The starting design is a 115-residue nanobody (VHH) modelled against the heat shock protein HspQ from Pseudomonadota. Residues are numbered sequentially along each chain, not by an antibody scheme.

Target: MTTMDEKIASFGIGQVIHHREFNYRGVIFDVDAVFQGTEEWFQKNVGVGNPSKEEPWYHVLIDQDGRVAYVAERNLLADDPTEPVEHPLLENFFTGFNGDHYQARQTLN

Starting nanobody: QVQLVESGGGLVQAGGSLRLSCAASGFTSEILMEAWYRQAPGKEREWVAAIVVSGGKTKYADSVKGRFTISRDNAKNTVYLQMNSLKPEDTAVYYCYVSNYLDYWGQGTQVTVSA

The two are predicted to dock like this:
């Protein structure tokens, strides 16, 4: 058995989600297998749901708000993808919406 | 130590202009977006304007479109909000917001527009 099992993210880039406690919605634009912020940021900004730094953390474009969020997996739920997300950075990360999820921009080859 | 320092607020008569500044320092990774929010007494904080660092695209709330202009000095990591044709309903504390995948907020600067 392995005690260092690879973290498996439940949500993916382009997926529409909402926050379990604050009930805002958004779209995931990046995923970390574990928390990658600073301890200072964590202490200032994290206090809901008692999240672990050892679970996946998601970078989220918050719908209509113009903010970004960094959210532990336990605080997210899948949301209805048929409602559009509006965000100033949307076009920086996504090319469009296919009715199910936002399609990530491909980098140059 | 990320620091956001807002300035340029004050008292102005309706129809007047103000220019807000927000100087960002202490960032060790690329800034993605800068924005201004405002909060009037007894109301929730609302988005006002945003500028995406890559490409310089701007967006505005309908209530300020045509009157406010957001801009950025890339060399100084400083964002500006030029506010023209000010109205009493623009009275609020204005907050600088910066994102580099994490979010950061300034302390706010008061703008008061008298009739």
């Amino acid at each position: 058995m392995t005690t260092m099992d690879e973290k498996i993210a439940s949500f993916g880039i382009g997926q529409v989600i909402h926050h379990r406690e604050f009930n805002y919605r958004g779209v995931i634009f990046d995923v970390d297998a574990v928390f990658q912020g600073t301890e200072e940021w964590f202490q200032k900004n994290v206090g809901v749901g008692n999240p672990s730094k050892e679970e996946p953390w998601y970078h989220v474009l918050i719908d209509q708000d113009g903010r970004v969020a960094y959210v532990a997996e336990r605080n997210l739920l899948a949301d209805d993808p048929t409602e559009p997300v509006e965000h100033p950075l949307l076009e920086n990360f996504f090319t469009g919406f296919n009715g199910d999820h936002y399609q990530a921009r491909q980098t140059l080859n | 130590q990320v620091q956001l320092v807002e300035s340029g607020g004050g008292l102005v008569q309706a129809g007047g202009s103000l220019r807000l500044s927000c100087a960002a320092s202490g960032f060790t990774s690329e800034i993605l977006m800068e924005a201004w929010y405002r909060q009037a007494p007894g109301k929730e904080r609302e988005w006002v304007a945003a500028i995406v660092v890559s490409g310089g695209k701007t967006k505005y709330a309908d209530s300020v479109k045509g009157r406010f202009t957001i801009s950025r000095d890339n060399a100084k990591n400083t964002v500006y909000l030029q506010m023209n044709s000010l109205k009493p309903e623009d009275t609020a504390v204005y907050y600088c917001y910066v994102s580099n995948y994490l979010d950061y907020w300034g302390q706010g600067t008061q703008v008061t527009v008298s009739a």

The nanobody's L32 and M33 (CDR1) and A50, V52 and K59 (CDR2) gather around the target loop carrying P88 and L89, while its K57 forms a salt bridge with the target's E91. Framework residues Y37 and W105 lie against the target's R67. CDR3 covers strand residues F29, D30, H59, R67, V68 and Y70, and extends to the helical W41 and F93.

Every structure and binding effect here is computed, and none is measured. Each trial edits the parent, meaning the best design so far.

## Trial 1: V52Q

The V52Q variant is predicted to bind less strongly than the parent. In CDR2, valine sits against the target's P88 and L89. Glutamine keeps the L89 contact and hydrogen bonds to N92 and the P88 backbone. Elsewhere, the binder's W47 and D103 gain contacts, while its M33 loses the target's H87. The new bonds may not repay the cost of putting a flexible, polar side chain where a compact hydrophobic one fits.

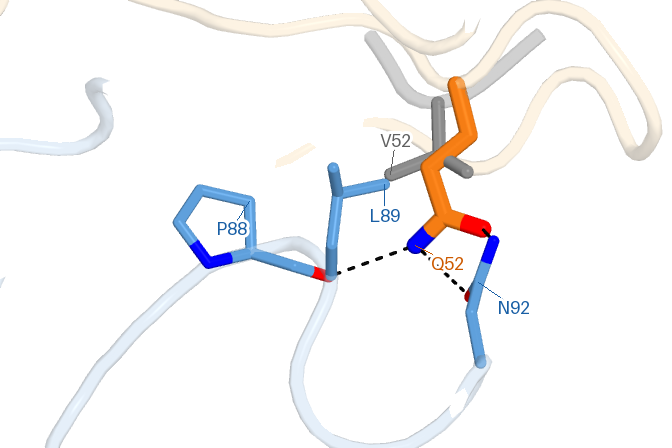
V52Q beside the target's P88, L89 and N92, with the old side chain in gray, the new one in orange and target residues in blue. Dashes in these pictures mark polar contacts in a single prediction; the description keeps to bonds found in a majority of the models.

## Trial 2: V52Y

V52Y likely makes a much poorer binder than the parent. No reliable binding arrangement emerges, so there are no new contacts to interpret. Tyrosine and glutamine are both larger than valine, which suggests limited room against the target's P88 and L89. V52 stays.

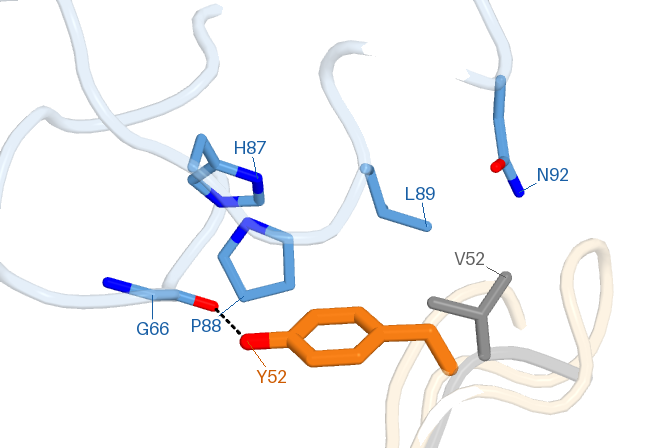
V52Y with the target's G66, H87, P88, L89 and N92.

## Trial 3: Y97E

With Y97E, the modelled interaction loses strength against the parent. This CDR3 tyrosine lies along the target's R67 and hydrogen bonds to the V68 backbone. Glutamate might seem a natural partner for arginine, but it only grazes the target's G66. Losing both the ring contact and the backbone bond probably explains the drop.

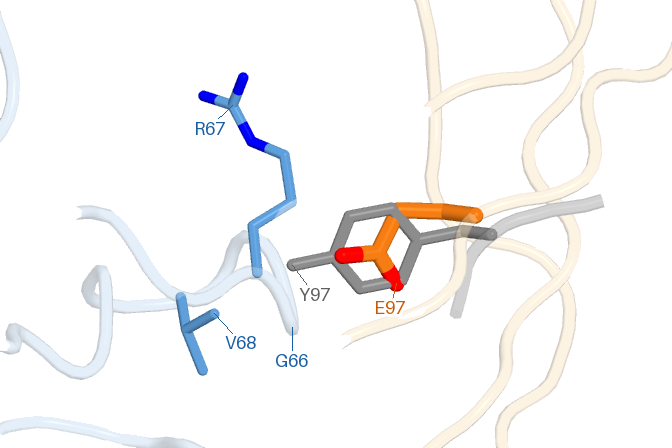
Y97E near the target's G66, R67 and V68.

## Trial 4: K57S and D103E

The variant carrying K57S and D103E is predicted to bind more strongly than the parent. In CDR2, serine gives up lysine's salt bridge to the target's E91 and finds no lasting partner. In CDR3, aspartate only brushes the target's W41, N45 and V68, whereas glutamate, one methylene longer, forms a salt bridge with R67. The binder's M33 and Y37 lose some contacts.

The new bridge is a plausible source of the gain, but this trial cannot separate the edits. Both are carried forward.

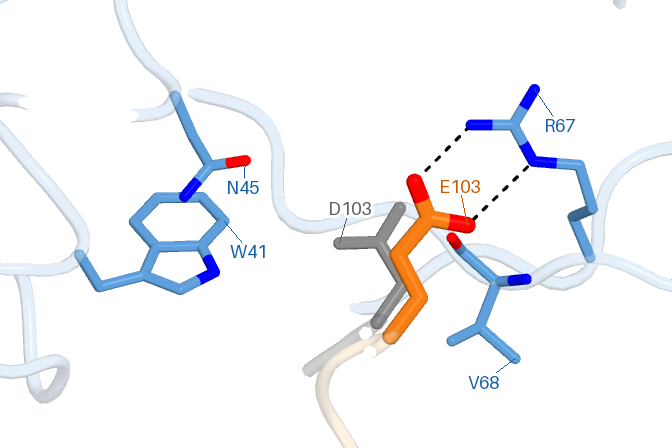
D103E with the target's W41, N45, R67 and V68.

## Trial 5: M33I and Y101H

M33I with Y101H likely gives a poorer binder than the parent. In CDR1, isoleucine keeps methionine's contacts with the target's P88 and L89 and adds G66. In CDR3, histidine retains F29 and H59, including the backbone hydrogen bond to H59, but loses tyrosine's contacts with D30 and F93. Hydrogen bonds from the binder's Y37 and E103 also shift. Either the smaller ring or the branched isoleucine could be responsible, and neither is kept.

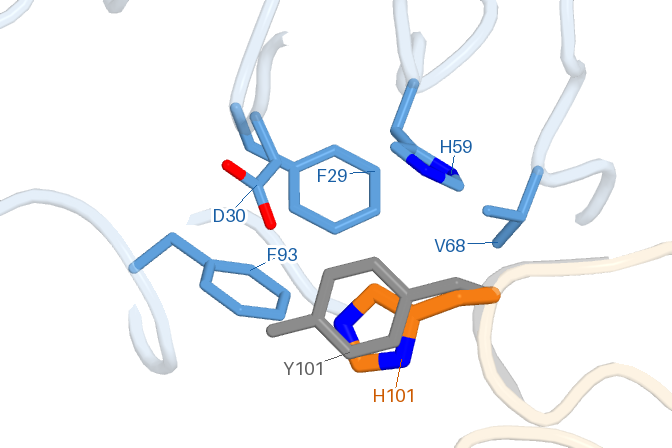
Y101H among the target's F29, D30, H59, V68 and F93.

## Trial 6: G55N

The computed interaction of the G55N variant gains strength over the parent. Neither glycine nor asparagine holds a persistent target contact at this CDR2 position, but the binder's neighbouring S54 now hydrogen bonds to the target's N92. The effect may be indirect, with asparagine favoring a loop shape that presents the serine. G55N joins the parent.

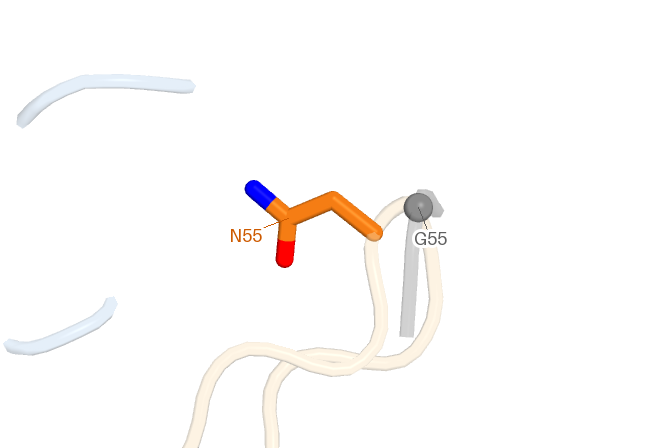
G55N, with no target residue close enough to be drawn.

## Trial 7: L32V

The L32V variant is predicted to bind far less strongly than the parent. By now this CDR1 leucine touches both L89 and F93 of the target, while the shorter valine hardly reaches L89. The binder also loses the bond from S54 to N92 and the contact from Y101 to D30, though its Y37 and Y104 gain contacts. This hydrophobic patch seems to need more reach than valine offers.

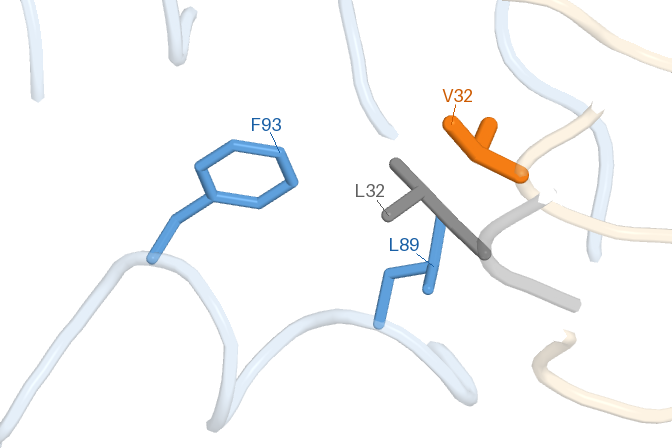
L32V facing the target's L89 and F93.

## Trial 8: Y101S and E103W

Y101S with E103W likely makes a much poorer binder than the parent. The complex cannot be placed with confidence. Serine removes the ring that lies against the target's F29, D30, H59 and F93, and tryptophan replaces R67's salt-bridge partner with a bulky, neutral group. Either CDR3 change could be disruptive, and the pair does not tell us which matters more.

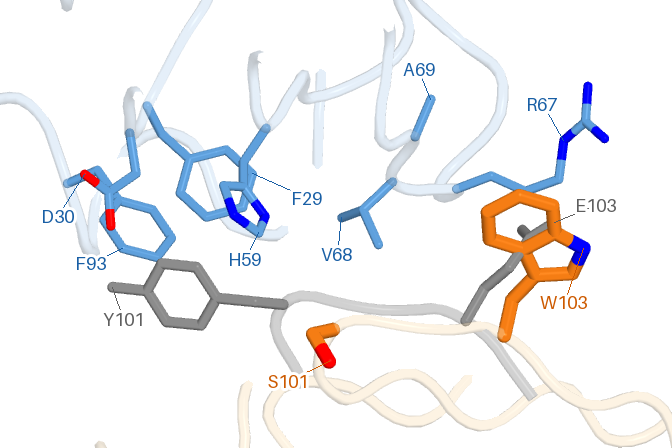
Y101S and E103W with the target's F29, D30, H59, R67, V68, A69 and F93.

## Trial 9: L102W

With L102W, the modelled interaction gains strength over the parent. Leucine at this CDR3 position contacts the target's W41 and Y70, and tryptophan keeps both while reaching G37 and H59. The broad indole probably fills this aromatic-lined site more completely, outweighing the lost contact between the binder's S99 and the target's V68. L102W is carried forward.

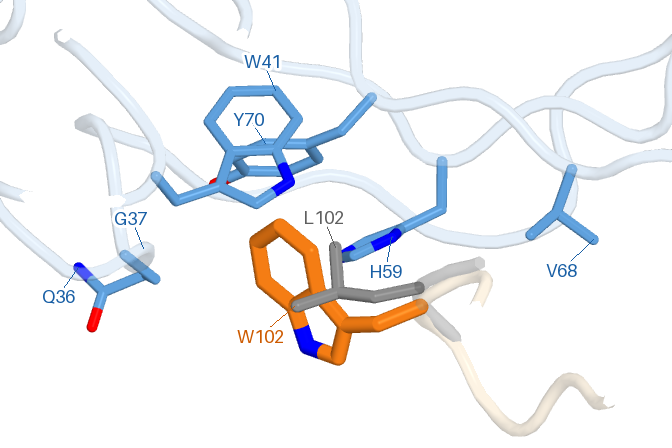
L102W among the target's Q36, G37, W41, H59, V68 and Y70.

## Trial 10: S54T

The S54T variant is predicted to bind about as strongly as the parent. Both side chains offer a hydroxyl from CDR2, and both hydrogen bond to the target's N92. Threonine's extra methyl appears to be tolerated without adding anything, so the parent keeps serine.

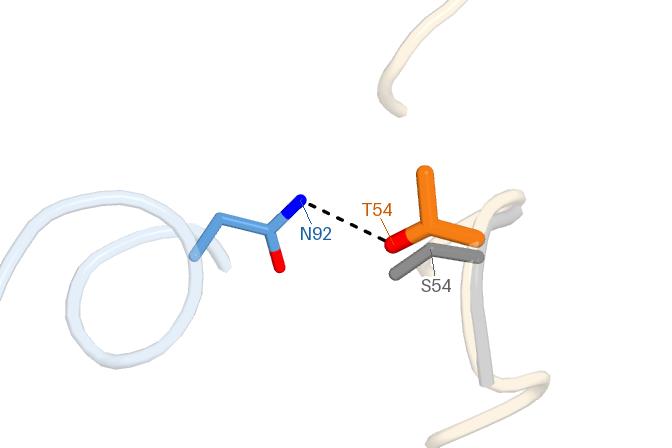
S54T next to the target's N92.

## Trial 11: Y101H

Y101H on its own is likely on par with the parent. Like tyrosine, histidine contacts the target's F29, D30 and H59. It gives up F93 but adds a hydrogen bond to D30 and a backbone bond to H59, apparently an even trade. This casts suspicion on M33I in trial 5, although the parent has changed since then and M33I is not tested alone. Y101 stays.

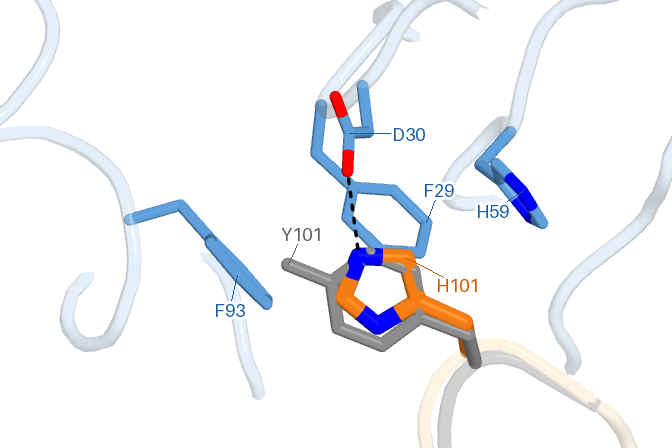
Y101H with the target's F29, D30, H59 and F93.

## Trial 12: Y97V

The computed interaction of the Y97V variant loses a great deal of strength against the parent. Valine makes no consistent contact where tyrosine engages the target's R67 and the V68 backbone. The binder's E103 settles against R67 and bonds to that backbone, and its M33 regains the target's H87, but these do not compensate. Taken with Y97E, this suggests that the position needs tyrosine's reach, ring and hydroxyl, though their separate shares are unknown.

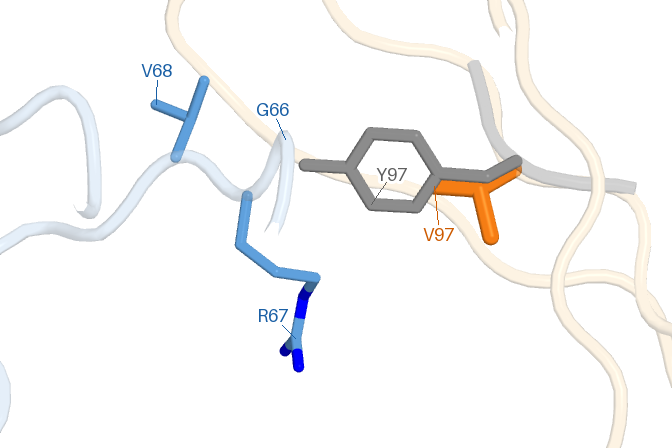
Y97V near the target's G66, R67 and V68.

## Trial 13: L32F

The L32F variant is predicted to bind about as strongly as the parent. Phenylalanine covers the same target residues as leucine, L89 and F93. Nearby, the binder's Y101 exchanges its F93 contact for a hydrogen bond to D30, and its S99 returns to the target's V68. Once a side chain spans this patch, extra bulk seems to bring little, and leucine is retained.

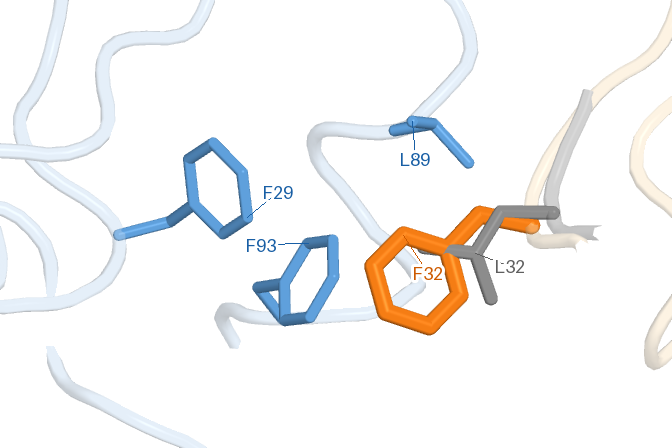
L32F beside the target's F29, L89 and F93.

## Trial 14: L32Y

L32Y likewise gives a binder that is probably on par with the parent. Tyrosine meets the target's L89 and F93, with the same shifts at the binder's S99 and Y101 that phenylalanine brings. Its hydroxyl finds no hydrogen-bond partner on the target. The position appears to care about hydrophobic reach more than exact shape, and the parent is unchanged.

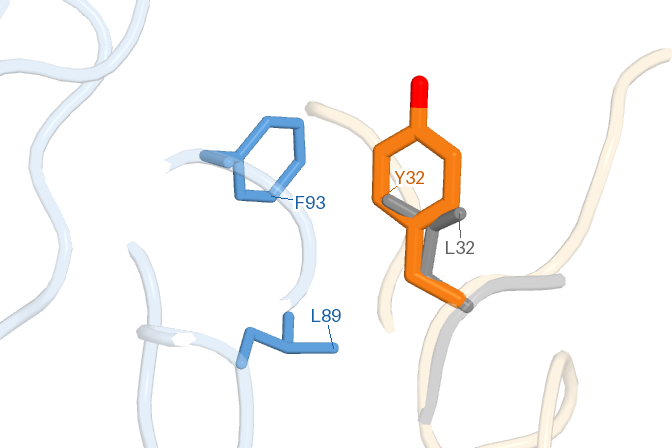
L32Y against the target's L89 and F93.

## Trial 15: E103G

With E103G, the modelled interaction loses strength against the parent. Glycine cannot form the salt bridge to the target's R67 and only skims V68. This single edit supports a real role for the glutamate, and fits the idea that D103E helps in trial 4. Glycine may also loosen CDR3, so the loss need not come from charge alone.

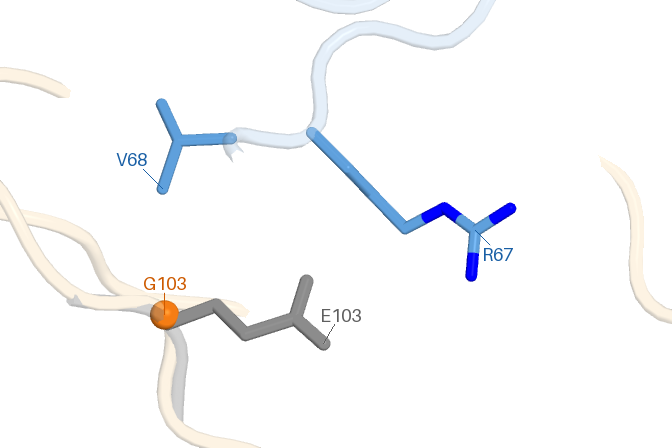
E103G near the target's R67 and V68.

## Trial 16: W102S

The W102S variant is predicted to bind far less strongly than the parent. Serine abandons the target's G37, W41, H59 and Y70, leaving only a faint touch on V68. The binder's Y101 also slips from F93, while its S99 regains V68. Serine, leucine and tryptophan together suggest that this site rewards a large nonpolar surface.

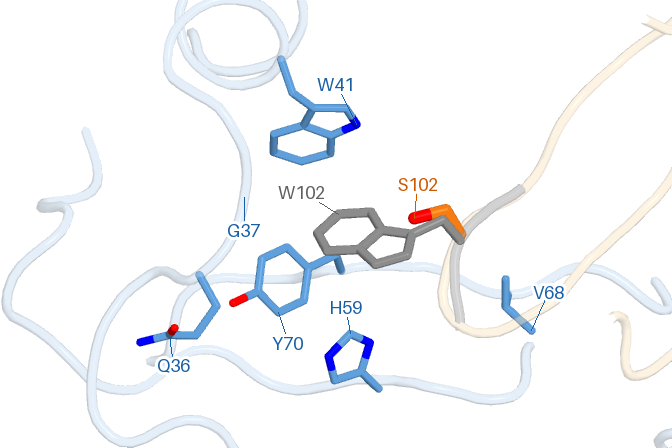
W102S with the target's Q36, G37, W41, H59, V68 and Y70.

## Trial 17: Y97E and E103Q

Y97E with E103Q likely makes a much poorer binder than the parent, and no dependable bound structure emerges. Both edits alter partners of the target's R67, one removing the tyrosine ring and the other the charge at position 103. Y97E is already unfavorable alone on an earlier parent, but the share due to E103Q is unknown. Neither edit is kept.

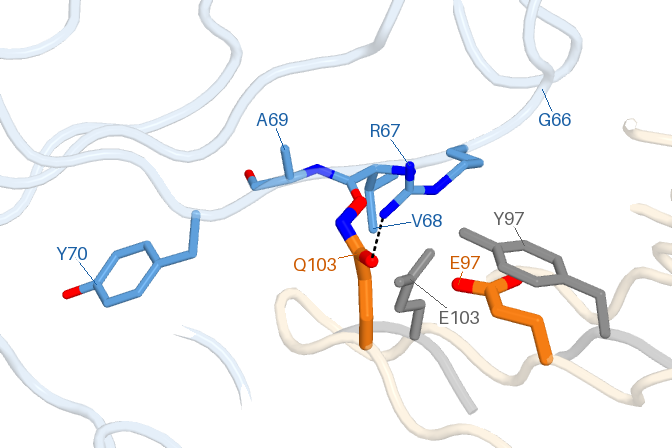
Y97E and E103Q with the target's G66, R67, V68, A69 and Y70.

## The best design and what HspQ wants

The best design comes from trial 9 and carries G55N, K57S, L102W and D103E. It is predicted to bind far better than the starting nanobody, with a confidently modelled interface.

Final nanobody: QVQLVESGGGLVQAGGSLRLSCAASGFTSEILMEAWYRQAPGKEREWVAAIVVSNGSTKYADSVKGRFTISRDNAKNTVYLQMNSLKPEDTAVYYCYVSNYWEYWGQGTQVTVSA

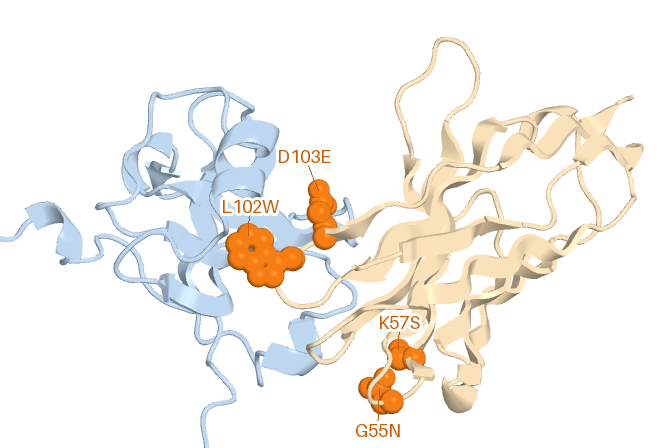
The whole final complex, with the target in pale blue, the binder in pale orange and side chains that differ from the start as orange spheres.

The predictions favor an interface carried largely by CDR3. The binder's position 97 does best with tyrosine, lying along the target's R67 and bonding to the V68 backbone. Position 103 favors a glutamate that reaches the same arginine, which framework Y37 and W105 also flank. Position 102 wants a large hydrophobic side chain against the target's G37, W41, H59 and Y70, with tryptophan the best tried. Position 101 accepts tyrosine or histidine beside F29, D30 and H59.

Around the target's P88, L89 and F93, the predictions favor nonpolar side chains of the right size: compact valine at the binder's position 52, and leucine, phenylalanine or tyrosine at 32. Methionine is the safer choice at 33. Serine or threonine at 54 supplies a hydroxyl to the target's N92, apparently helped by asparagine at 55, while the salt bridge from position 57 seems dispensable.

The changes to avoid are shrinking positions 32, 97 or 102, stripping the side chain from 103, and putting a longer polar or bulky aromatic residue at 52. Extra hydrogen bonds or a nearby opposite charge are not enough, in these models, to make up for a side chain that fits poorly.